Mutations at the interface between a minibinder and a PIN domain protein

The target is a PIN domain-containing protein from Candidatus Uhrbacteria, with the sequence: MPNTSPEKKRILIDSSVIIAGLLSPSGGSAKVLNACREGGVFCYLSPAIRNEVVRNLPANQPSLKEQFERYASSCQTAEVKDEELNEFVGIVDEKDIHVIIAARNAGADVIVSLNRKHLLDNMRIRNVIHVRIITPKTLIREIAL

The starting design is a minibinder of 63 residues: QEQEDIFEDLAEEFEEIAEEKLDEGKKEQFKSAIKQFKTFLKEKGNMDGKEAIEILLALAKLI

Structure prediction before any mutation:
Amino acid sequence: MPNTSPEKKRILIDSSVIIAGLLSPSGGSAKVLNACREGGVFCYLSPAIRNEVVRNLPANQPSLKEQFERYASSCQTAEVKDEELNEFVGIVDEKDIHVIIAARNAGADVIVSLNRKHLLDNMRIRNVIHVRIITPKTLIREIAL
Amino acid sequence: QEQEDIFEDLAEEFEEIAEEKLDEGKKEQFKSAIKQFKTFLKEKGNMDGKEAIEILLALAKLI
């Protein structure tokens, strides 16, 4: 049995954190994204999360998309199959299911999000998942960034 | 629709940055700007997510 040393955390990054980090490089969200680029944590995005970020980026700000691509290049892809989405129908809002499945498929220790209504403060989700949902501020404190 | 929900949460992270970095007078001005943005989000109802991001970009330059 391999006996491994303490490992870097595996984190799934919600679109809210990516967008916040792009908009404000001095904030906690950007600090998390920079830790991904520097190799301080193992970072994951799903295709749905990527699409959500891109949908929100204004075309007249092409540097935001370029910066997003630089952050994304240091993240691994957490794939989500359409049939997996059915598992949580009726339990979790349909638009939020992809985040939960992505985190499971990535083997994430935590989901990092700023989204209070749909994730951080959503008791329906928190009652059915095993993965913690935390803010960038909480992650920074826990891993001493 | 879902994008509208996150814009208030993004603005709240900006308030946290302002709390840590700005002098007291500038904090109050920034908090007022955030409050106006949140009110604007509610009044528009169907605000284009890209419009919200452009406003947040302008606010981010203040912090």
């Amino acid at each position: 049995m391999p006996n491994t040393s303490p490992e870097k955390k595996r984190i799934l990054i919600d679109s809210s954190v990516i967008i916040a980090g792009l908009l404000s490089p001095s904030g906690g969200s950007a600090k998390v994204l920079n830790a991904c680029r520097e190799g301080g944590v193992f970072c994951y995005l799903s295709p749905a999360i990527r699409n959500e970020v891109v949908r929100n980026l204004p075309a007249n700000q092409p540097s935001l998309k370029e910066q997003f691509e630089r952050y994304a290049s240091s993240c691994q892809t957490a794939e989500v199959k359409d049939e997996e989405l059915n598992e949580f129908v009726g339990i979790v809002d349909e638009k939020d299911i992809h985040v939960i499945i992505a985190a499971r498929n990535a083997g994430a220790d935590v989901i990092v999000s700023l989204n209070r209504k749909h994730l951080l403060d959503n008791m329906r989700i928190r009652n059915v998942i095993h993965v913690r949902i935390i803010t960038p501020k909480t992650l920074i404190r826990e891993i001493a960034l | 629709q879902e994008q509208e929900d996150i814009f208030e949460d993004l603005a709240e992270e900006f308030e946290e940055i302002a709390e840590e970095k700005l002098d007291e007078g500038k904090k109050e001005q920034f908090k007022s700007a955030i409050k106006q943005f949140k009110t604007f989000l509610k009044e528009k109802g169907n605000m284009d997510g890209k419009e919200a991001i452009e406003i947040l970009l302008a606010l981010a330059k203040l912090i």

The site has a hydrophobic patch formed by target Ile19, Ala20 and Leu23, with one loop carrying Pro58 and Asn60 and another running from Leu114 to His118. The binder's first helix lays Leu10 and Phe14 on the patch and extends along the Leu114 loop, while its third helix spans target Leu23 and Pro58. All structures here are modelled, and every effect on binding is predicted from them rather than measured. Each candidate is made from and compared with the template, the best design so far.

The first candidate has glycine in place of binder Glu13, methionine in place of Glu16 and isoleucine in place of Lys50. Glu13 hydrogen-bonds to target Ser29 and rests on Leu114, Glu16 grazes target Lys137, and Lys50 lies against target Leu57 and Pro58. Predicted affinity decreases sharply, and no reliable pose emerges. Glycine may loosen the helix, but its effect cannot be separated from the loss of charged side chains.

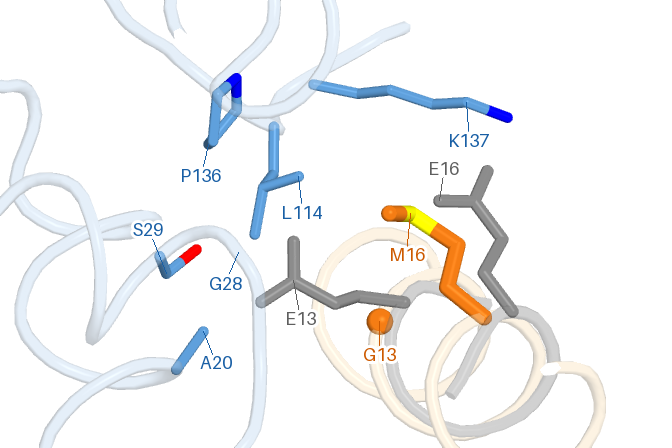
Glycine and methionine in place of Glu13 and Glu16, laid onto the template's pose, with old side chains gray, new ones orange and target residues, including Ser29, Leu114 and Lys137, blue. Only one of the repeated predictions is pictured each time, with dashes for its possible hydrogen bonds; a bond that most other predictions lack is treated as absent in the text.

Isoleucine in place of Glu13 alters that same partner of target Ser29 and Leu114, this time alone. The candidate comes out behind in the prediction. Isoleucine still touches Leu114 but loses the hydrogen bonds, and several neighbouring contacts lapse, although binder Asp5 gains one with target Lys117. A branched, uncharged side chain may seat the helix less well.

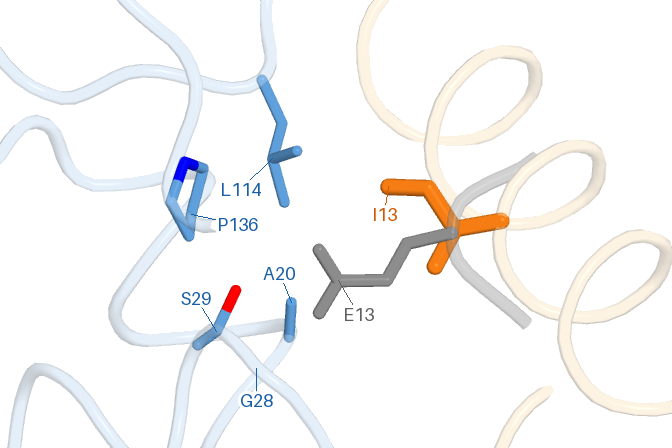
Isoleucine in place of Glu13, near target Ser29 and Leu114.

The next candidate has leucine in place of Gln3, a binder loop residue lying against target Asn56. Predicted affinity decreases. Leucine keeps that contact, but binder Asp9 parts from target Leu114, and binder Leu10 from target Ser16 and Ile19, which suggests a shift in the adjoining helix.

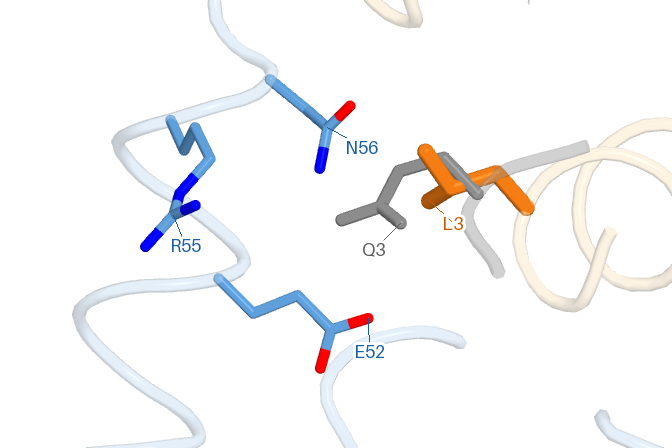
Leucine in place of Gln3, beside target Arg55 and Asn56.

In the third helix, proline goes in place of binder Leu57, which nestles among target Leu23, Gln61 and Leu64. This candidate comes out far behind in the prediction and cannot be placed with confidence. Proline lacks the backbone hydrogen that a helix uses, so it probably disturbs the fold as well as the packing.

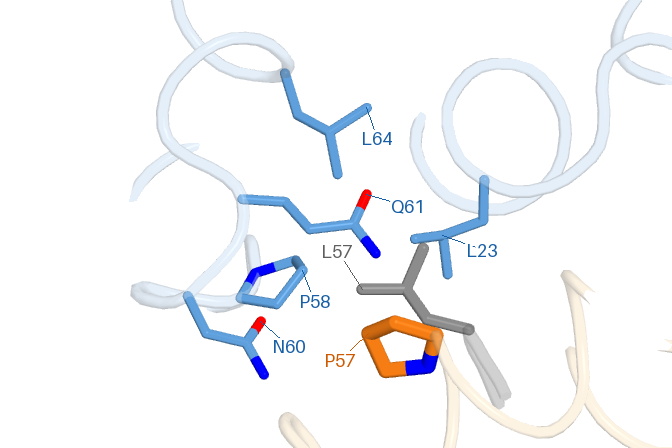
Proline in place of binder Leu57, with target Leu23, Gln61 and Leu64.

Aspartate in place of Glu13 shortens the side chain that meets target Ser29 and Leu114 by one carbon. Predicted affinity increases, and this becomes the template. Asp13 keeps the Leu114 contact without the Ser29 hydrogen bonds, while binder Glu16 gains a salt bridge to target Lys137. Since isoleucine also gives up those hydrogen bonds, the difference may be that a short acid lets the helix settle with Glu16 in reach of the lysine.

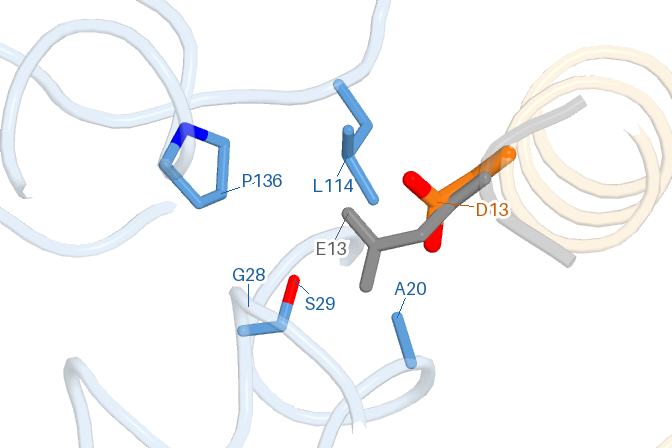
Aspartate in place of Glu13, near target Ala20, Ser29 and Leu114.

Phenylalanine in place of binder Leu57 enlarges a residue that now touches target Leu23 and Gln61. Predicted affinity decreases steeply, with no dependable pose. Hydrophobic character alone seems insufficient, perhaps because a rigid ring does not fit the space that leucine fills.

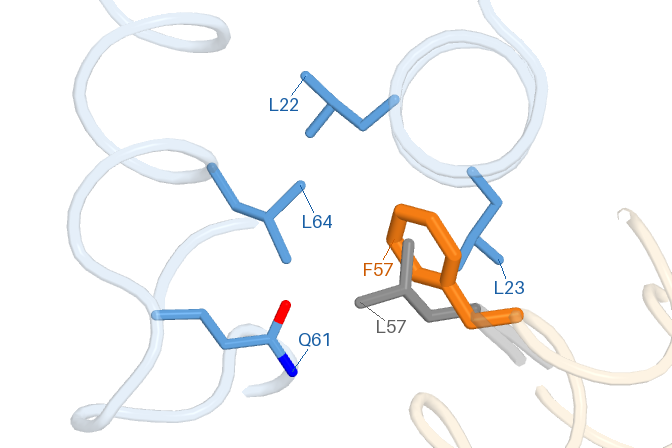
Phenylalanine in place of binder Leu57, among target Leu22, Leu23, Gln61 and Leu64.

Another candidate combines leucine in place of Phe7, valine in place of Asp13 and phenylalanine in place of Glu20, all in the first helix. Asp13 rests on target Leu114, whereas Phe7 and Glu20 only brush target Asn56 and Lys137, respectively. It comes out far behind in the prediction, its placement uncertain. Valine resembles the isoleucine tried at position 13, but any of these mutations could contribute.

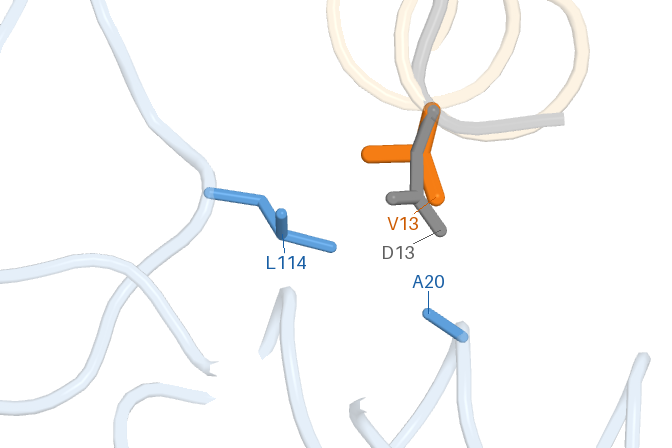
Valine in place of Asp13, overlaid on the template's pose beside target Ala20 and Leu114.

Glutamine in place of Glu54 removes the charge from a third-helix residue that leans on target Pro58 and hydrogen-bonds to Asn60. There is a large decrease in predicted affinity, and no convincing complex forms. The side chains are nearly the same size, which points to the carboxylate as the important feature.

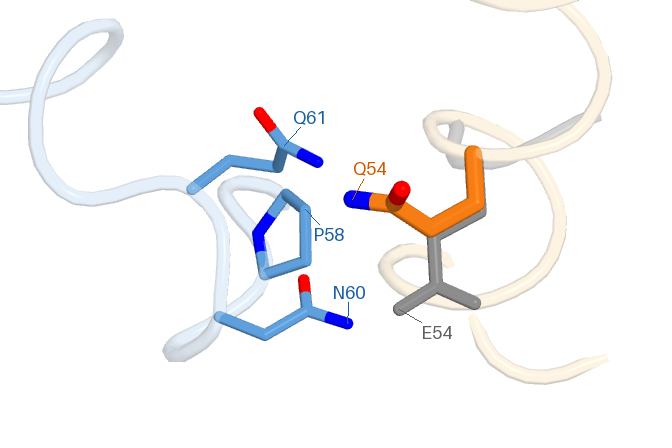
Glutamine in place of Glu54, overlaid on the template's pose by target Pro58, Asn60 and Gln61.

Alanine in place of binder Glu16 trims away the acid paired with target Lys137. The prediction puts this candidate far behind, without a settled pose. Because alanine suits a helix well, the missing salt bridge is a likelier cause than damage to the fold.

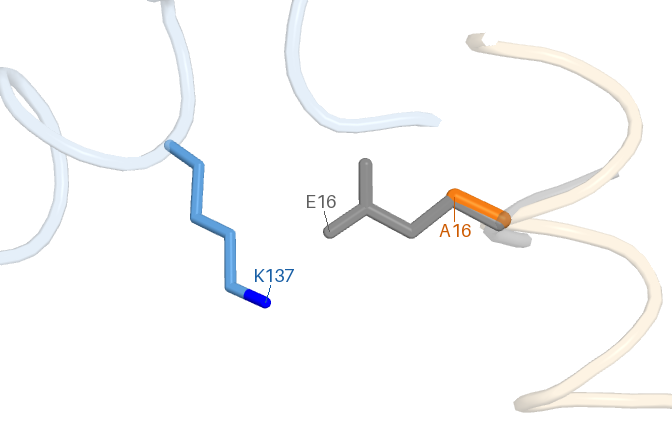
Alanine in place of Glu16, overlaid on the template's pose opposite target Lys137.

Next come alanine in place of Asp13, lysine in place of Gly49 and valine in place of Glu54. In the template, Asp13 contacts target Leu114, Gly49 skims target Asn56, and Glu54 meets target Pro58 and Asn60. Predicted affinity decreases greatly, and the binder's position is unresolved. Losing Glu54 could be enough, though the other mutations may add to it.

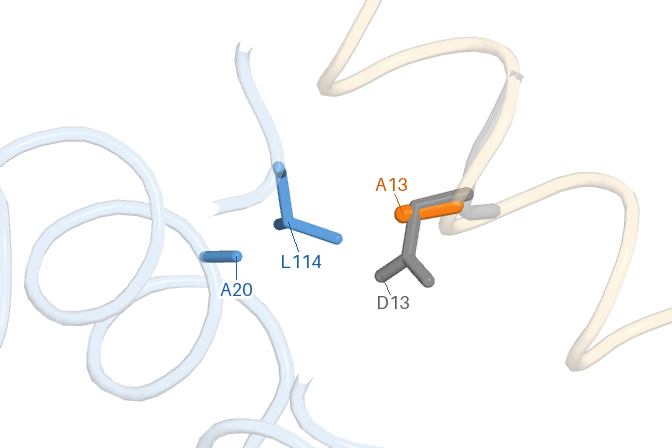
Alanine in place of Asp13, near target Ala20 and Leu114.

A further candidate carries asparagine in place of binder Asp5, arginine in place of Glu54 and serine in place of Leu57. On the target, these residues respectively form a salt bridge with Lys117, engage Pro58 and Asn60, and touch Leu23 and Gln61. The result is far behind in the prediction, with no trustworthy pose. Charge pairing and hydrophobic packing change together, so the cause cannot be assigned.

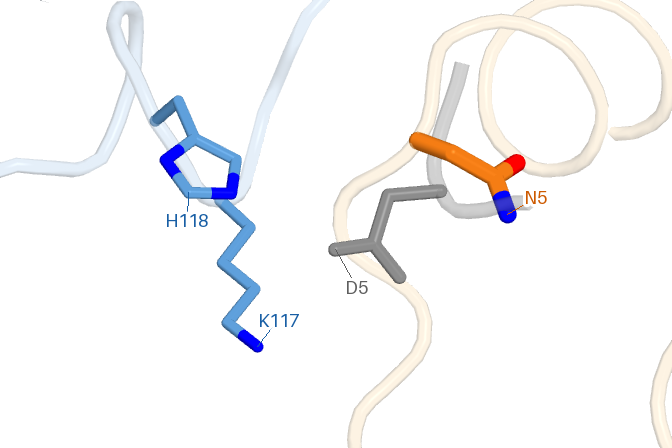
Asparagine in place of Asp5, overlaid on the template's pose near target Lys117 and His118.

Arginine in place of Glu54 is then tried alone, at the contact with target Pro58 and Asn60. Predicted affinity decreases sharply. Arginine still lies on Pro58 but makes no hydrogen bond to Asn60, and binder Asp9 slips off target Leu114. Packing against the proline apparently cannot make up for exchanging the acid for a longer, positive group.

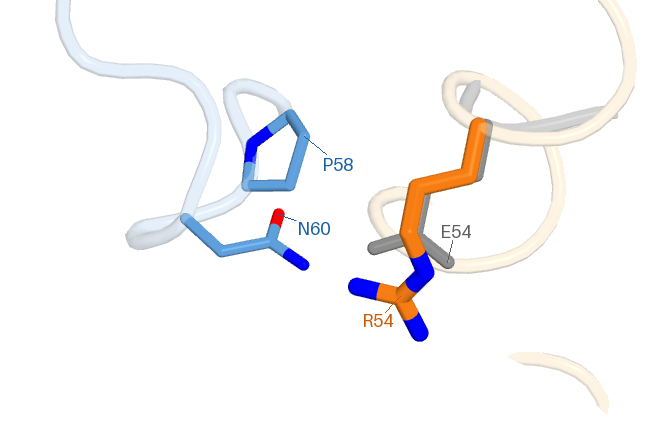
Arginine in place of Glu54, beside target Pro58 and Asn60.

The first helix now receives isoleucine in place of Phe7, glutamate in place of Phe14 and aspartate in place of Glu20. Phe14 covers target Leu23 and Ser24, while the others make glancing contact with target Asn56 and Lys137. This combination comes out far behind in the prediction and lacks a reliable pose. A charge against the hydrophobic patch is a plausible cause, although it is not tested alone.

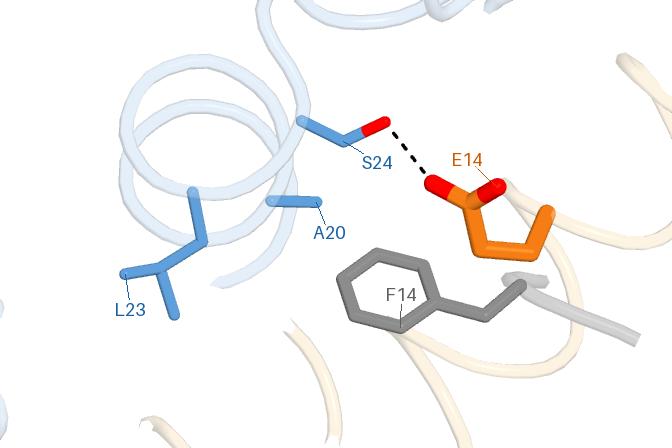
Glutamate in place of Phe14, with target Ala20, Leu23 and Ser24.

Aspartate in place of Glu54 keeps the charge facing target Pro58 and Asn60 on a shorter side chain. Predicted affinity decreases greatly, leaving the pose in doubt. Taken with glutamine and arginine, this suggests that the position needs both the charge and the reach of glutamate.

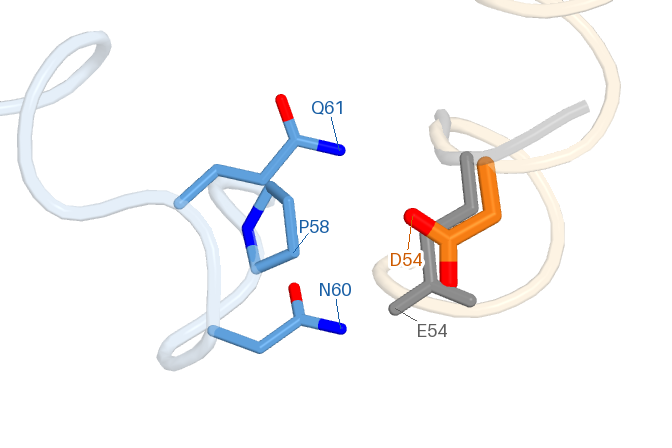
Aspartate in place of Glu54, near target Pro58, Asn60 and Gln61.

Leucine in place of Gln3 returns, together with lysine in place of Ile6 and tyrosine in place of Glu54. In this template Gln3 hydrogen-bonds to target Asn56, Ile6 sits on target Ser16, and Glu54 meets target Pro58 and Asn60. The candidate falls far behind in the prediction, with no clear placement. Leucine at position 3 and the loss of Glu54 are each unfavorable in earlier candidates, while the lysine's share is unknown.

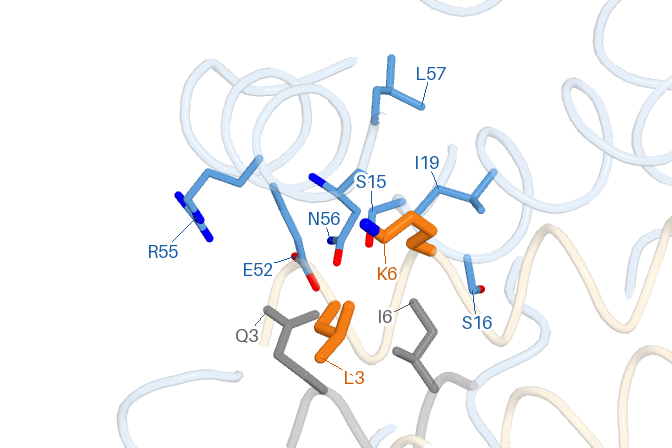
Lysine and leucine in place of Ile6 and Gln3, overlaid on the template's pose near target Ser16, Ile19 and Asn56.

Methionine in place of Ile53 changes a third-helix residue set against target Leu23, Asn56 and Pro58. It comes out ahead in the prediction and joins Asp13 in the template. Methionine keeps the same partners, and binder Ala60 now reaches target Leu23, although binder Lys50 and Glu54 ease off target Pro58 and binder Asp9 stops packing against target Arg116. The flexible, unbranched chain may let the helix fit more closely over the patch.

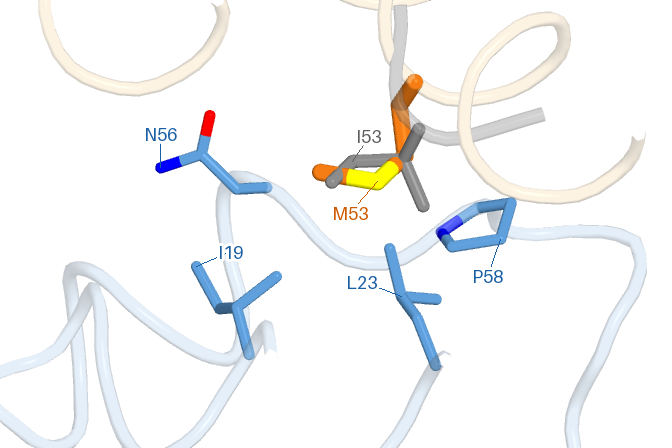
Methionine in place of Ile53, among target Ile19, Leu23, Asn56 and Pro58.

The following candidate has asparagine in place of Gln3, leucine in place of Phe14 and glutamine in place of Lys50. Phe14 lies on target Leu23 and Ser24, while Gln3 and Lys50 by now have no lasting partner. Predicted affinity increases, and all three mutations enter the template. Gln50 packs against target Asn56, Leu57 and Pro58, Leu14 only grazes the ring's former partners, and Asn3 stays free. Binder Phe7, Asp9 and Leu10 gain contacts, the leucine with target Leu23, while binder Ile6, Met53 and Leu57 give some up. The new packing at Gln50 may help, but no single mutation can be credited.

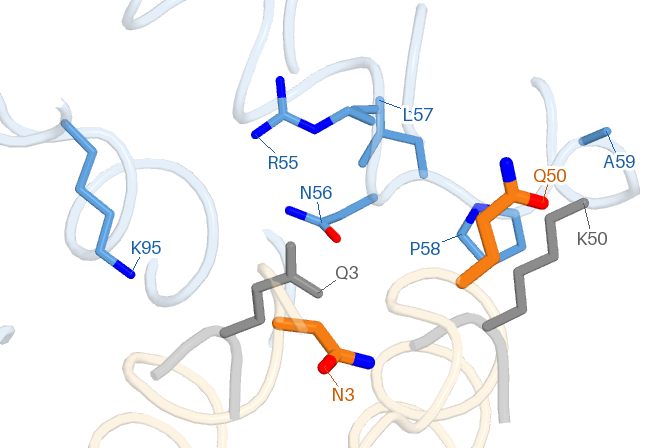
Glutamine and asparagine in place of Lys50 and Gln3, with target Asn56, Leu57, Pro58 and Lys95.

Methionine in place of binder Leu56 lengthens another third-helix contact with target Leu23. The prediction places it behind the template. That contact survives and binder Ile6 regains target Ser16, but binder Asp9 leaves target Leu114, binder Leu10 leaves target Leu23, and the salt bridge to target Lys137 opens. The cost seems to be passed on to the first helix.

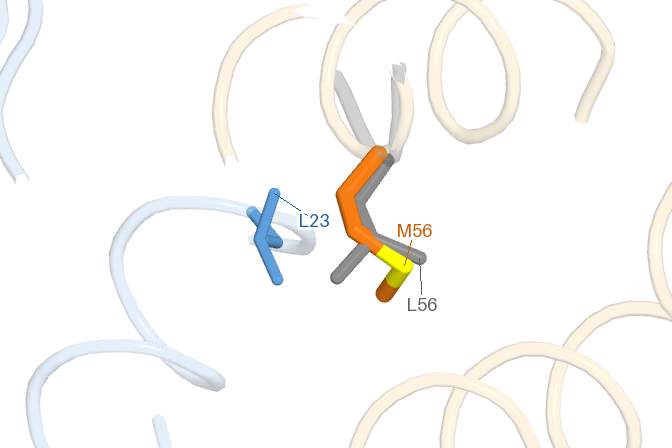
Methionine in place of binder Leu56, beside target Leu23.

Another candidate puts leucine in place of binder Lys21, leucine in place of Glu54 and tryptophan in place of Leu57. Lys21 hydrogen-bonds to target Ser26, Glu54 rests on target Pro58, and Leu57 touches target Leu23 and Leu64. Predicted affinity decreases steeply, and no credible pose remains. This agrees with the earlier sensitivity of positions 54 and 57, without isolating either.

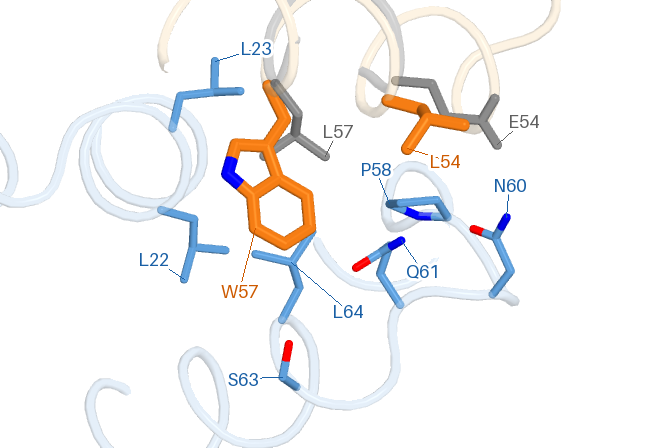
Tryptophan and leucine in place of binder Leu57 and Glu54, near target Leu23, Pro58, Asn60 and Leu64.

The best design overall therefore carries Asn3, Asp13, Leu14, Gln50 and Met53. It comes out far ahead of the start in the prediction, with a confidently modelled interface. Its sequence is: QENEDIFEDLAEDLEEIAEEKLDEGKKEQFKSAIKQFKTFLKEKGNMDGQEAMEILLALAKLI

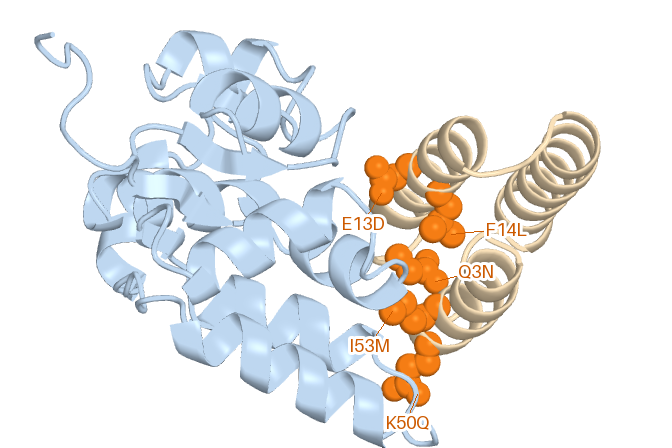
The whole final complex, with the target pale blue, the binder pale orange and side chains that differ from the start as orange spheres.

Against this target, the predictions favor a binder that covers Leu23 and its neighbours with medium-sized hydrophobic side chains, here binder Leu10, Met53, Leu56 and Leu57. Shape matters at each position tested singly: methionine is preferred to isoleucine at 53, leucine to methionine at 56, and leucine to phenylalanine or proline at 57. Binder Gln50 extends the interface toward target Pro58, though its support comes only from a combined change.

Around that core, the predictions favor acids: a short aspartate at binder position 13 beside target Leu114, Glu16 paired with target Lys137, and Glu54 against target Pro58. No tested replacement of Glu54 is tolerated, yet its hydrogen bond to target Asn60 is absent from the final model, so contacts explain that preference only in part. Binder Glu2, Asp5, Asp9 and Glu12 also meet the target, at Arg55, Arg116 and His118, but none is tested alone. The changes to avoid are removing the acid at 16, neutralizing, reversing or shortening the one at 54, putting a ring at 57, and placing a branched hydrophobic residue at 3 or 13.